Researcher: A leucine on one strand of the target, ribonuclease VapC from the Terrabacteria group, lies against both a strand and a helix of our 72-residue minibinder.

The target sequence is: MSIFIADETGRPLDAAALPDELAVSVITIGELRAGVLAAADVTTRDRRLRTLTAALELDPIPIDTPVAEHWAKLRVALRDRGLRMGVNDSWIAATALALDVPVLTQDDGFPTLDELRVLRA

The starting binder is: SLPVTFLPRIGDEHYVMFVNLGADDEDVTEDEADDLEPVAVRLLREAIRQNPNDPQAAMRTFLRMMKEYRAQ

In silico complex, binder last:
């Protein structure tokens, strides 16, 4: 199995090839769109749609096959070690593993795994 | 709260940075909720500018700036 993420064109993705722009996770986009769909009135829906539109301008990071493969490995490793991670956190960690970059967090909640680098602030 | 994942570049590396921004509560004013992501991007860029090669310092500075912003 490939040990790196490639974009849709097949080129290996590493940190030097990533854009300088800030990005958001596609999971965040999903949560915002769900909020738009669930809005009870037009004013709330309009507000949530504006937020979703702004987030889409940040080039959301997709969950593609390499991320899903790392997510599967992570899920098994956590289960084998009796550790837990929230669903959204697990996709975030899988993205970091696929890109081979550290997670930067204020939270002690990420479990200690050999393959996941975590910097605590 | 709004869980947001940033992918900032700090020094020569990128980091996956996970934060909860603001309140996702309907009781928050619409103006405050609508501005949270742009404010966070602006403050994160400034925190990195102040700490261009120290990701932990950049994150601590960013979190302090966010706390001060929310206290206004």
């Amino acid at each position: 199995m490939s040990i790196f993420i490639a974009d849709e064109t097949g080129r290996p993705l590493d940190a030097a090839a990533l854009p300088d722009e800030l990005a958001v996770s596609v999971i965040t986009i999903g949560e915002l769109r769900a909020g738009v769909l669930a809005a009870a009135d037009v004013t709330t829906r309009d507000r949530r749609l504006r937020t979703l539109t702004a987030a889409l301008e940040l080039d959301p990071i997709p969950i593609d096959t390499p991320v899903a493969e790392h997510w599967a490995k992570l899920r098994v490793a956590l289960r084998d070690r009796g550790l837990r991670m929230g669903v959204n956190d697990s996709w975030i960690a899988a993205t970091a593993l696929a890109l081979d970059v550290p997670v930067l967090t204020q939270d002690d909640g990420f479990p200690t795994l050999d393959e996941l680098r975590v910097l605590r602030a | 709260s709004l869980p947001v994942t940033f992918l900032p570049r700090i020094g020569d590396e990128h980091y996956v940075m996970f934060v909860n921004l603001g309140a996702d509560d309907e009781d928050v004013t619409e103006d405050e909720a609508d501005d949270l992501e742009p404010v966070a991007v602006r403050l994160l860029r400034e925190a990195i500018r102040q700490n261009p090669n120290d990701p932990q310092a950049a994150m601590r500075t960013f979190l302090r700036m966010m706390k001060e912003y929310r206290a206004q």

How do they fit together?

Modeller: That leucine is target L104. The binder's second strand pairs with its backbone, and the second helix covers its side chain. The binder's first strand pairs with target A23 and S25, while its first helix touches target E21, L22 and R47. All structures and outcomes here are computed, with nothing measured. Each variant is compared with the baseline, the best design up to that point.

Researcher: What does F18I do in the binder's second strand?

Modeller: It is predicted to be strongly deleterious. Binder F18 rests against target I92, whereas the isoleucine variant cannot be placed reliably, so there are no new contacts to read. Both side chains are hydrophobic, which suggests that shape matters, perhaps because isoleucine branches right beside the backbone. The starting design remains the baseline.

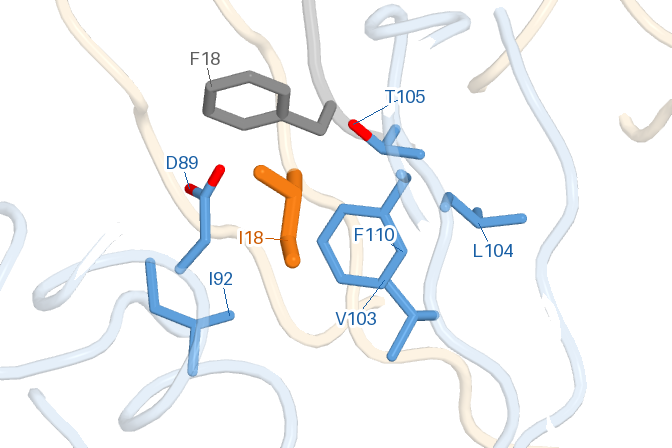
F18I is shown with the old side chain in gray, the new one in orange and target residues, including I92, V103 and F110, in blue. Throughout, dashed lines are the polar contacts of just the one model drawn; the text counts only contacts that most of the models share.

Researcher: And H14I, on the same strand?

Modeller: That is predicted to be neutral, so H14 stays. The histidine touches target L18 and hydrogen-bonds to the backbone of target P19. Isoleucine keeps the L18 contact but cannot make that bond, which therefore seems dispensable.

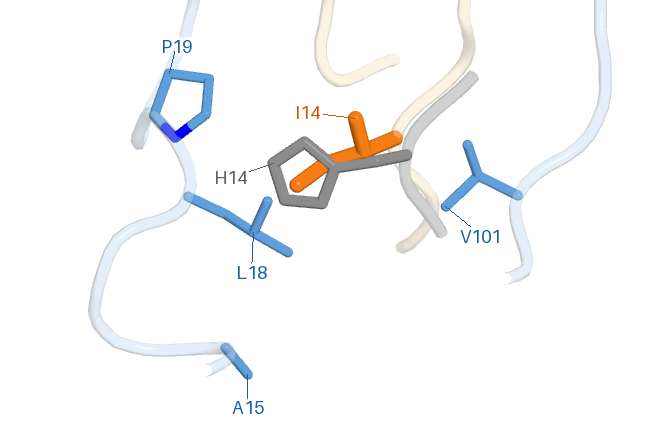
H14I is shown beside target A15, L18, P19 and V101.

Researcher: How does D34Y fare in the binder's first helix?

Modeller: Computed binding goes up sharply, and this variant becomes the baseline. The aspartate touches only target R47. Tyrosine lies against target L32, G35, R48 and T51, with hydrogen bonds to the G35 backbone and to T51. Binder L2, P3 and V4 also gain contacts with target L32, E31 and T28, respectively. The large ring probably covers this helical surface better than a short, charged side chain, and may help the first strand settle alongside.

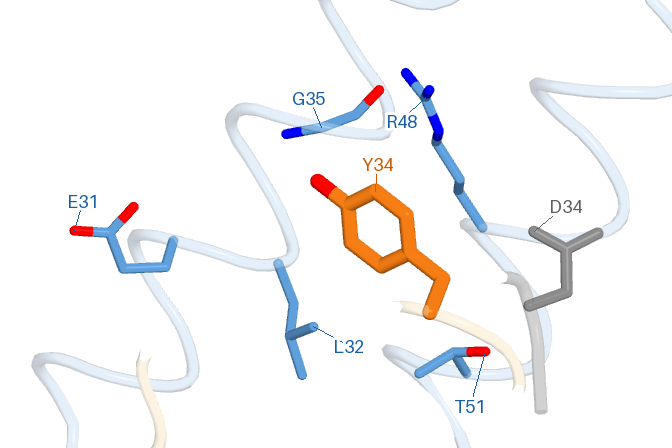
D34Y is shown near target L32, G35, R48 and T51, with the old binder laid onto the new pose.

Researcher: What about P55M, in the binder's second helix?

Modeller: It is a much poorer predicted binder, and P55 is retained. Either residue touches target L104 and L119, so the local contacts do not explain the drop. Elsewhere, binder R9 loses its packing against target E21, binder D31 leaves target R47, and binder Y34 loses its bond to target G35. The compact, rigid proline may help set how the whole binder sits.

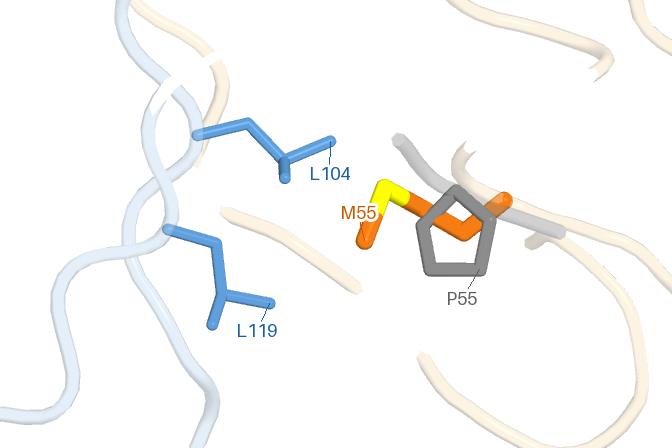
P55M is shown against target L104 and L119.

Researcher: What happens with E37F, in the first helix?

Modeller: This variant is expected to be a stronger binder, and F37 joins Y34 in the baseline. Glutamate reaches only target T51, while phenylalanine also covers target A54 and A55. Those small side chains offer a largely nonpolar surface, which plausibly suits a ring better than a carboxylate.

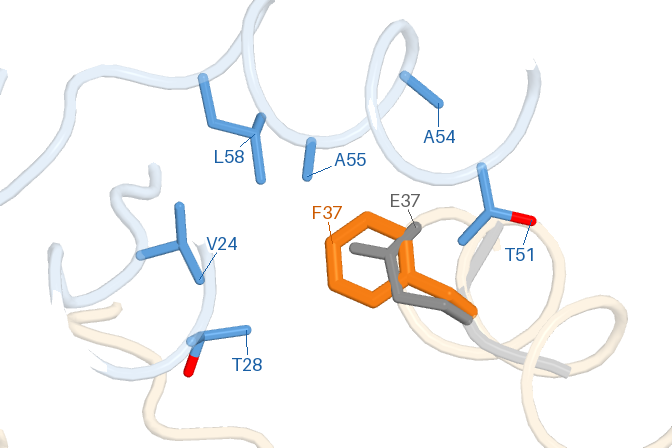
E37F is shown with target T51, A54, A55 and L58.

Researcher: And L7E, in the binder's first strand?

Modeller: Computed binding goes down, so L7 stays. Glutamate preserves the backbone pairing with target A23 and still touches target I61, but loses leucine's contacts with target P19 and L99. The likely cost is a charge placed in hydrophobic surroundings, where it sheds water without gaining a partner.

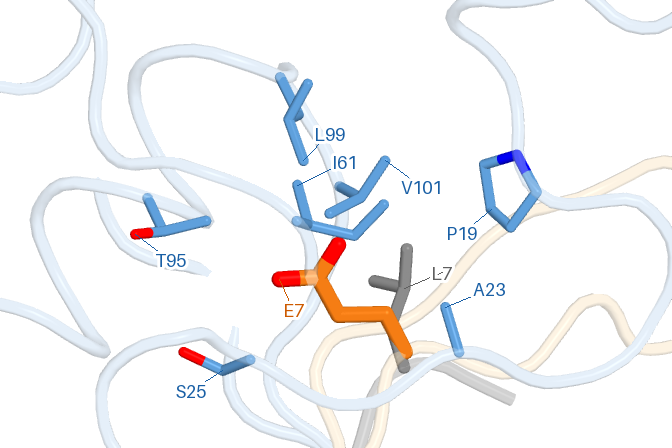
L7E is shown among target P19, A23, I61 and L99.

Researcher: What does V4S do, earlier in that strand?

Modeller: It is expected to be a far weaker binder and is set aside. Binder V4 sits against target T28, but the serine variant yields no trustworthy arrangement of the complex. Valine favors strand geometry and supplies nonpolar surface, and losing either could matter, though no new contacts are available to check that.

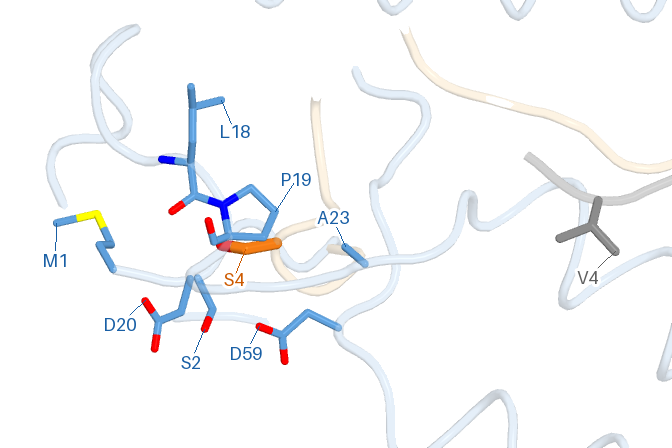
V4S is shown with the variant laid onto the earlier design's pose, with target residues including M1, L18, P19 and A23.

Researcher: How about F18P, back in the second strand?

Modeller: The replacement is predicted to be beneficial and enters the baseline. Where phenylalanine touches target I92, proline meets target V103 and F110, although binder Y34 loses a hydrogen bond to the backbone of target E31. Proline often disrupts strands, but here its ring may fit the neighboring patch while fixing the backbone in a useful shape. Given F18I, simply being smaller and nonpolar does not appear sufficient.

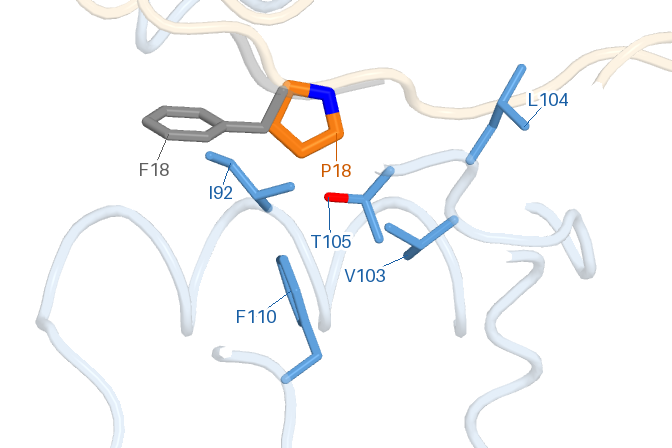
F18P is shown near target I92, V103 and F110.

Researcher: What follows from F37N in the first helix?

Modeller: It gives a poorer predicted binder, so F37 is kept. Asparagine retains target T51 but gives up A54 and A55, and some contacts shift elsewhere. Glutamate has the same limited reach here, which supports the inference that covering the target's alanines is what helps.

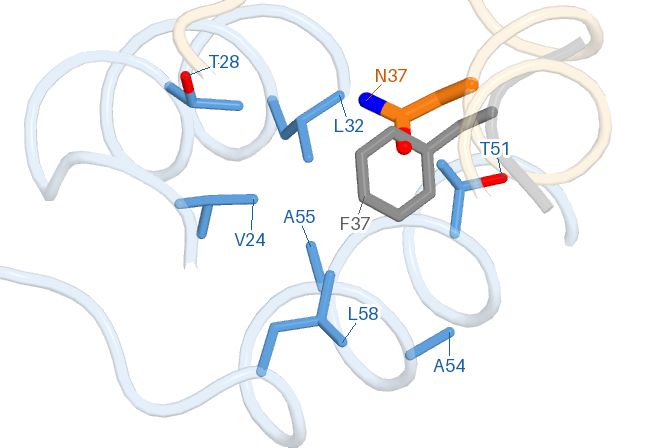
F37N is shown facing target T51, A54 and A55.

Researcher: And E30D, in the same helix?

Modeller: Computed binding is about the same, and the baseline stands. Binder E30 forms a salt bridge with target R48, which the shorter aspartate only grazes. Binder Y34 regains its bond to target E31, so the bridge may be either compensated for or worth little.

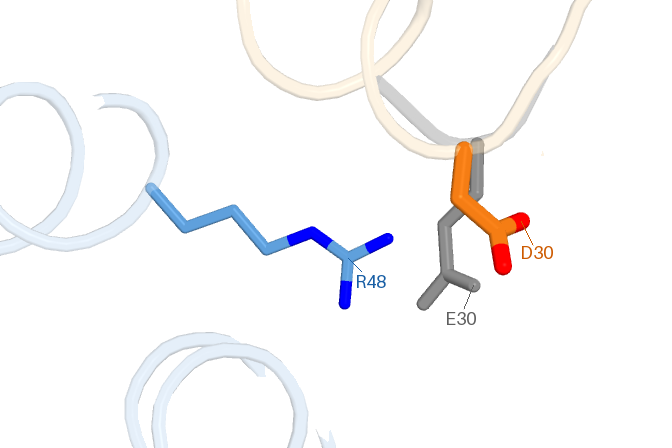
E30D is shown beside target R48.

Researcher: What about R45H, farther along that helix?

Modeller: It is predicted to be neutral and is not carried forward. Arginine's salt bridge with target E21 gives way to a histidine contact with target L22. Binder P8 and V41 also gain that leucine, while binder R9 loses its hold on target E21. The gains and losses may roughly cancel.

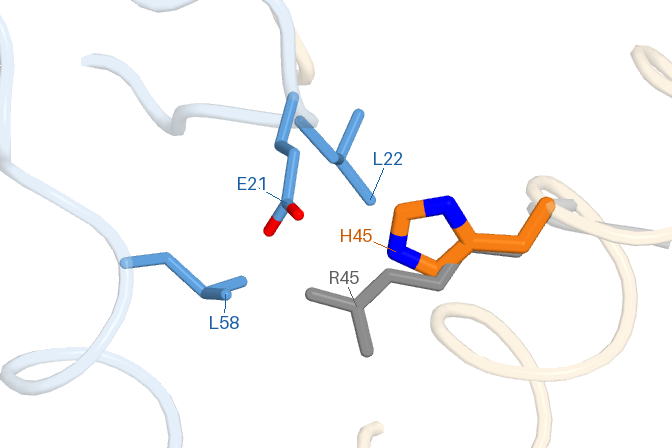
R45H is shown with target E21, L22 and L58.

Researcher: How does T5F do in the first strand?

Modeller: It is a comparable predicted binder, so T5 remains. Both residues make backbone hydrogen bonds with target S25 and T28 and touch target I92. The ring trades packing against target S25 for I27 and N88. The shared backbone bonds may matter more than side-chain size.

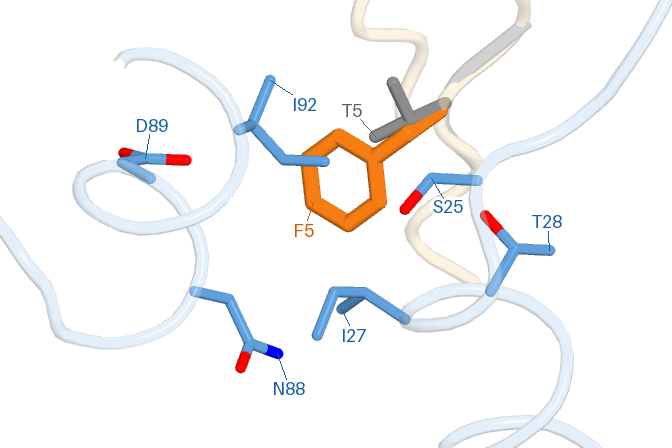
T5F is shown among target S25, I27, N88 and I92.

Researcher: And D35L, in the first helix?

Modeller: Computed binding holds steady, and D35 stays. Leucine replaces a salt bridge to target R47 with simple packing against it. Binder D31 then forms a bridge to that arginine, so a neighboring acid may be filling in.

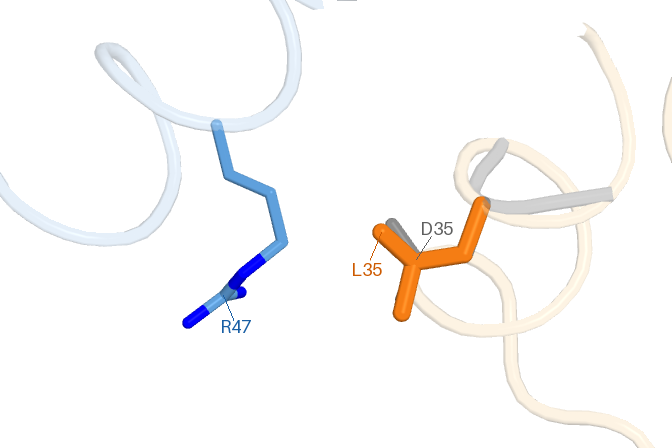
D35L is shown next to target R47.

Researcher: What does V16A do in the second strand?

Modeller: It is predicted to be neutral, leaving the baseline as it is. Valine touches target A96 and alanine touches target V103, but both pair with the backbone of target P102 and L104. That pairing apparently does not need valine's bulk.

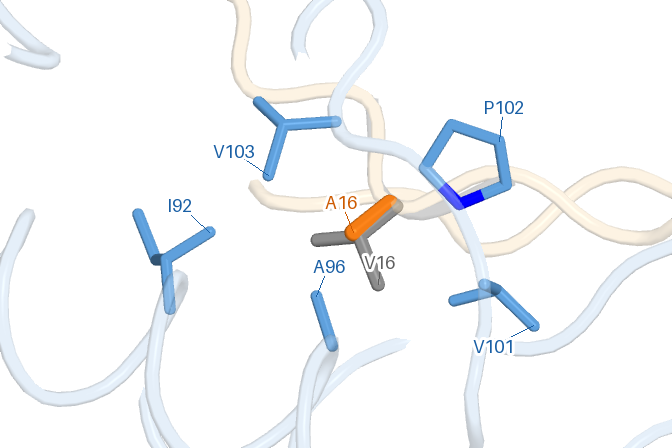
V16A is shown near target A96, P102 and V103.

Researcher: What about R9K, in the first strand?

Modeller: The variant is expected to bind about as well, and R9 is retained. Lysine keeps the positive charge, the contacts with target D20 and E21, and the backbone bond to E21. Either long, basic side chain seems to suit this acidic loop.

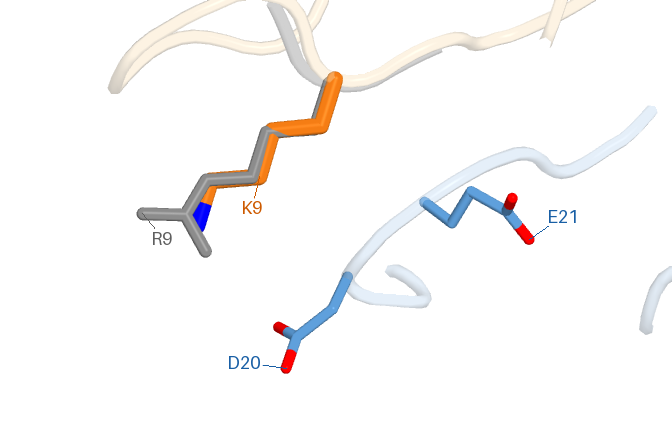
R9K is shown alongside target D20 and E21.

Researcher: And V16L, in the second strand?

Modeller: Computed binding is essentially unchanged, so V16 stays. Leucine keeps the backbone pairing and the contact with target A96, and extends to target I92 and T95. Taken with V16A, this suggests that extra packing here adds little.

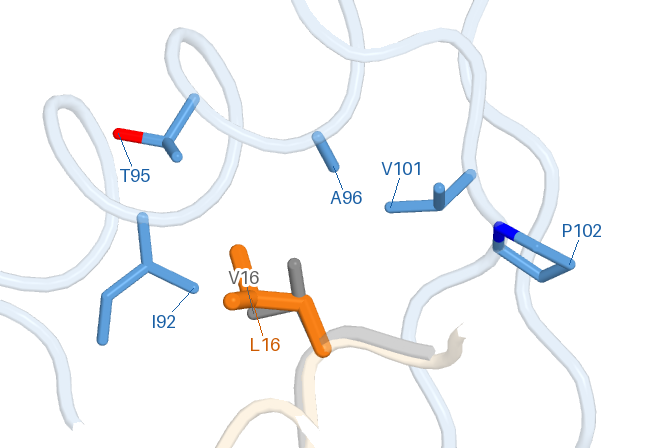
V16L is shown with target I92, T95 and A96.

Researcher: Which design ranks best overall?

Modeller: The one carrying D34Y, E37F and F18P. It is a far better predicted binder than the start, and its interface is modelled with confidence.

Its sequence is: SLPVTFLPRIGDEHYVMPVNLGADDEDVTEDEAYDLFPVAVRLLREAIRQNPNDPQAAMRTFLRMMKEYRAQ

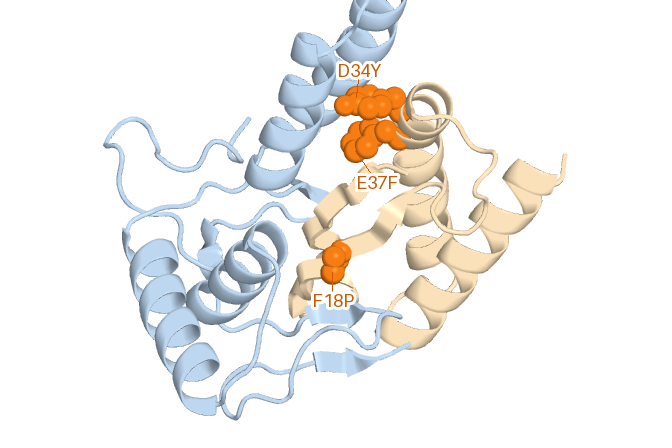
The whole final complex is shown with the target in pale blue, the binder in pale orange and the side chains that differ from the start as orange spheres.

Researcher: What does this target want from a binder?

Modeller: The predictions favor strands that pair with the target backbone, through binder positions 5, 7 and 9 on one side and 16 on the other. They also favor aromatic side chains on the first helix, with binder Y34 against target L32, R48 and T51, and binder F37 over target A54 and A55. Nonpolar V4 and L7 suit the binder's first strand. Proline is preferred at binder position 18, against target V103 and F110, and at 55, against target L104 and L119.

Binder positions 5, 9, 14 and 16 tolerate the replacements tried, and the salt bridges from 30, 35 and 45 appear individually expendable. In the binder, the predictions argue against serine at 4, an acid at 7 or 34, isoleucine at 18, methionine at 55, and polar side chains at 37 that leave the target's alanines uncovered.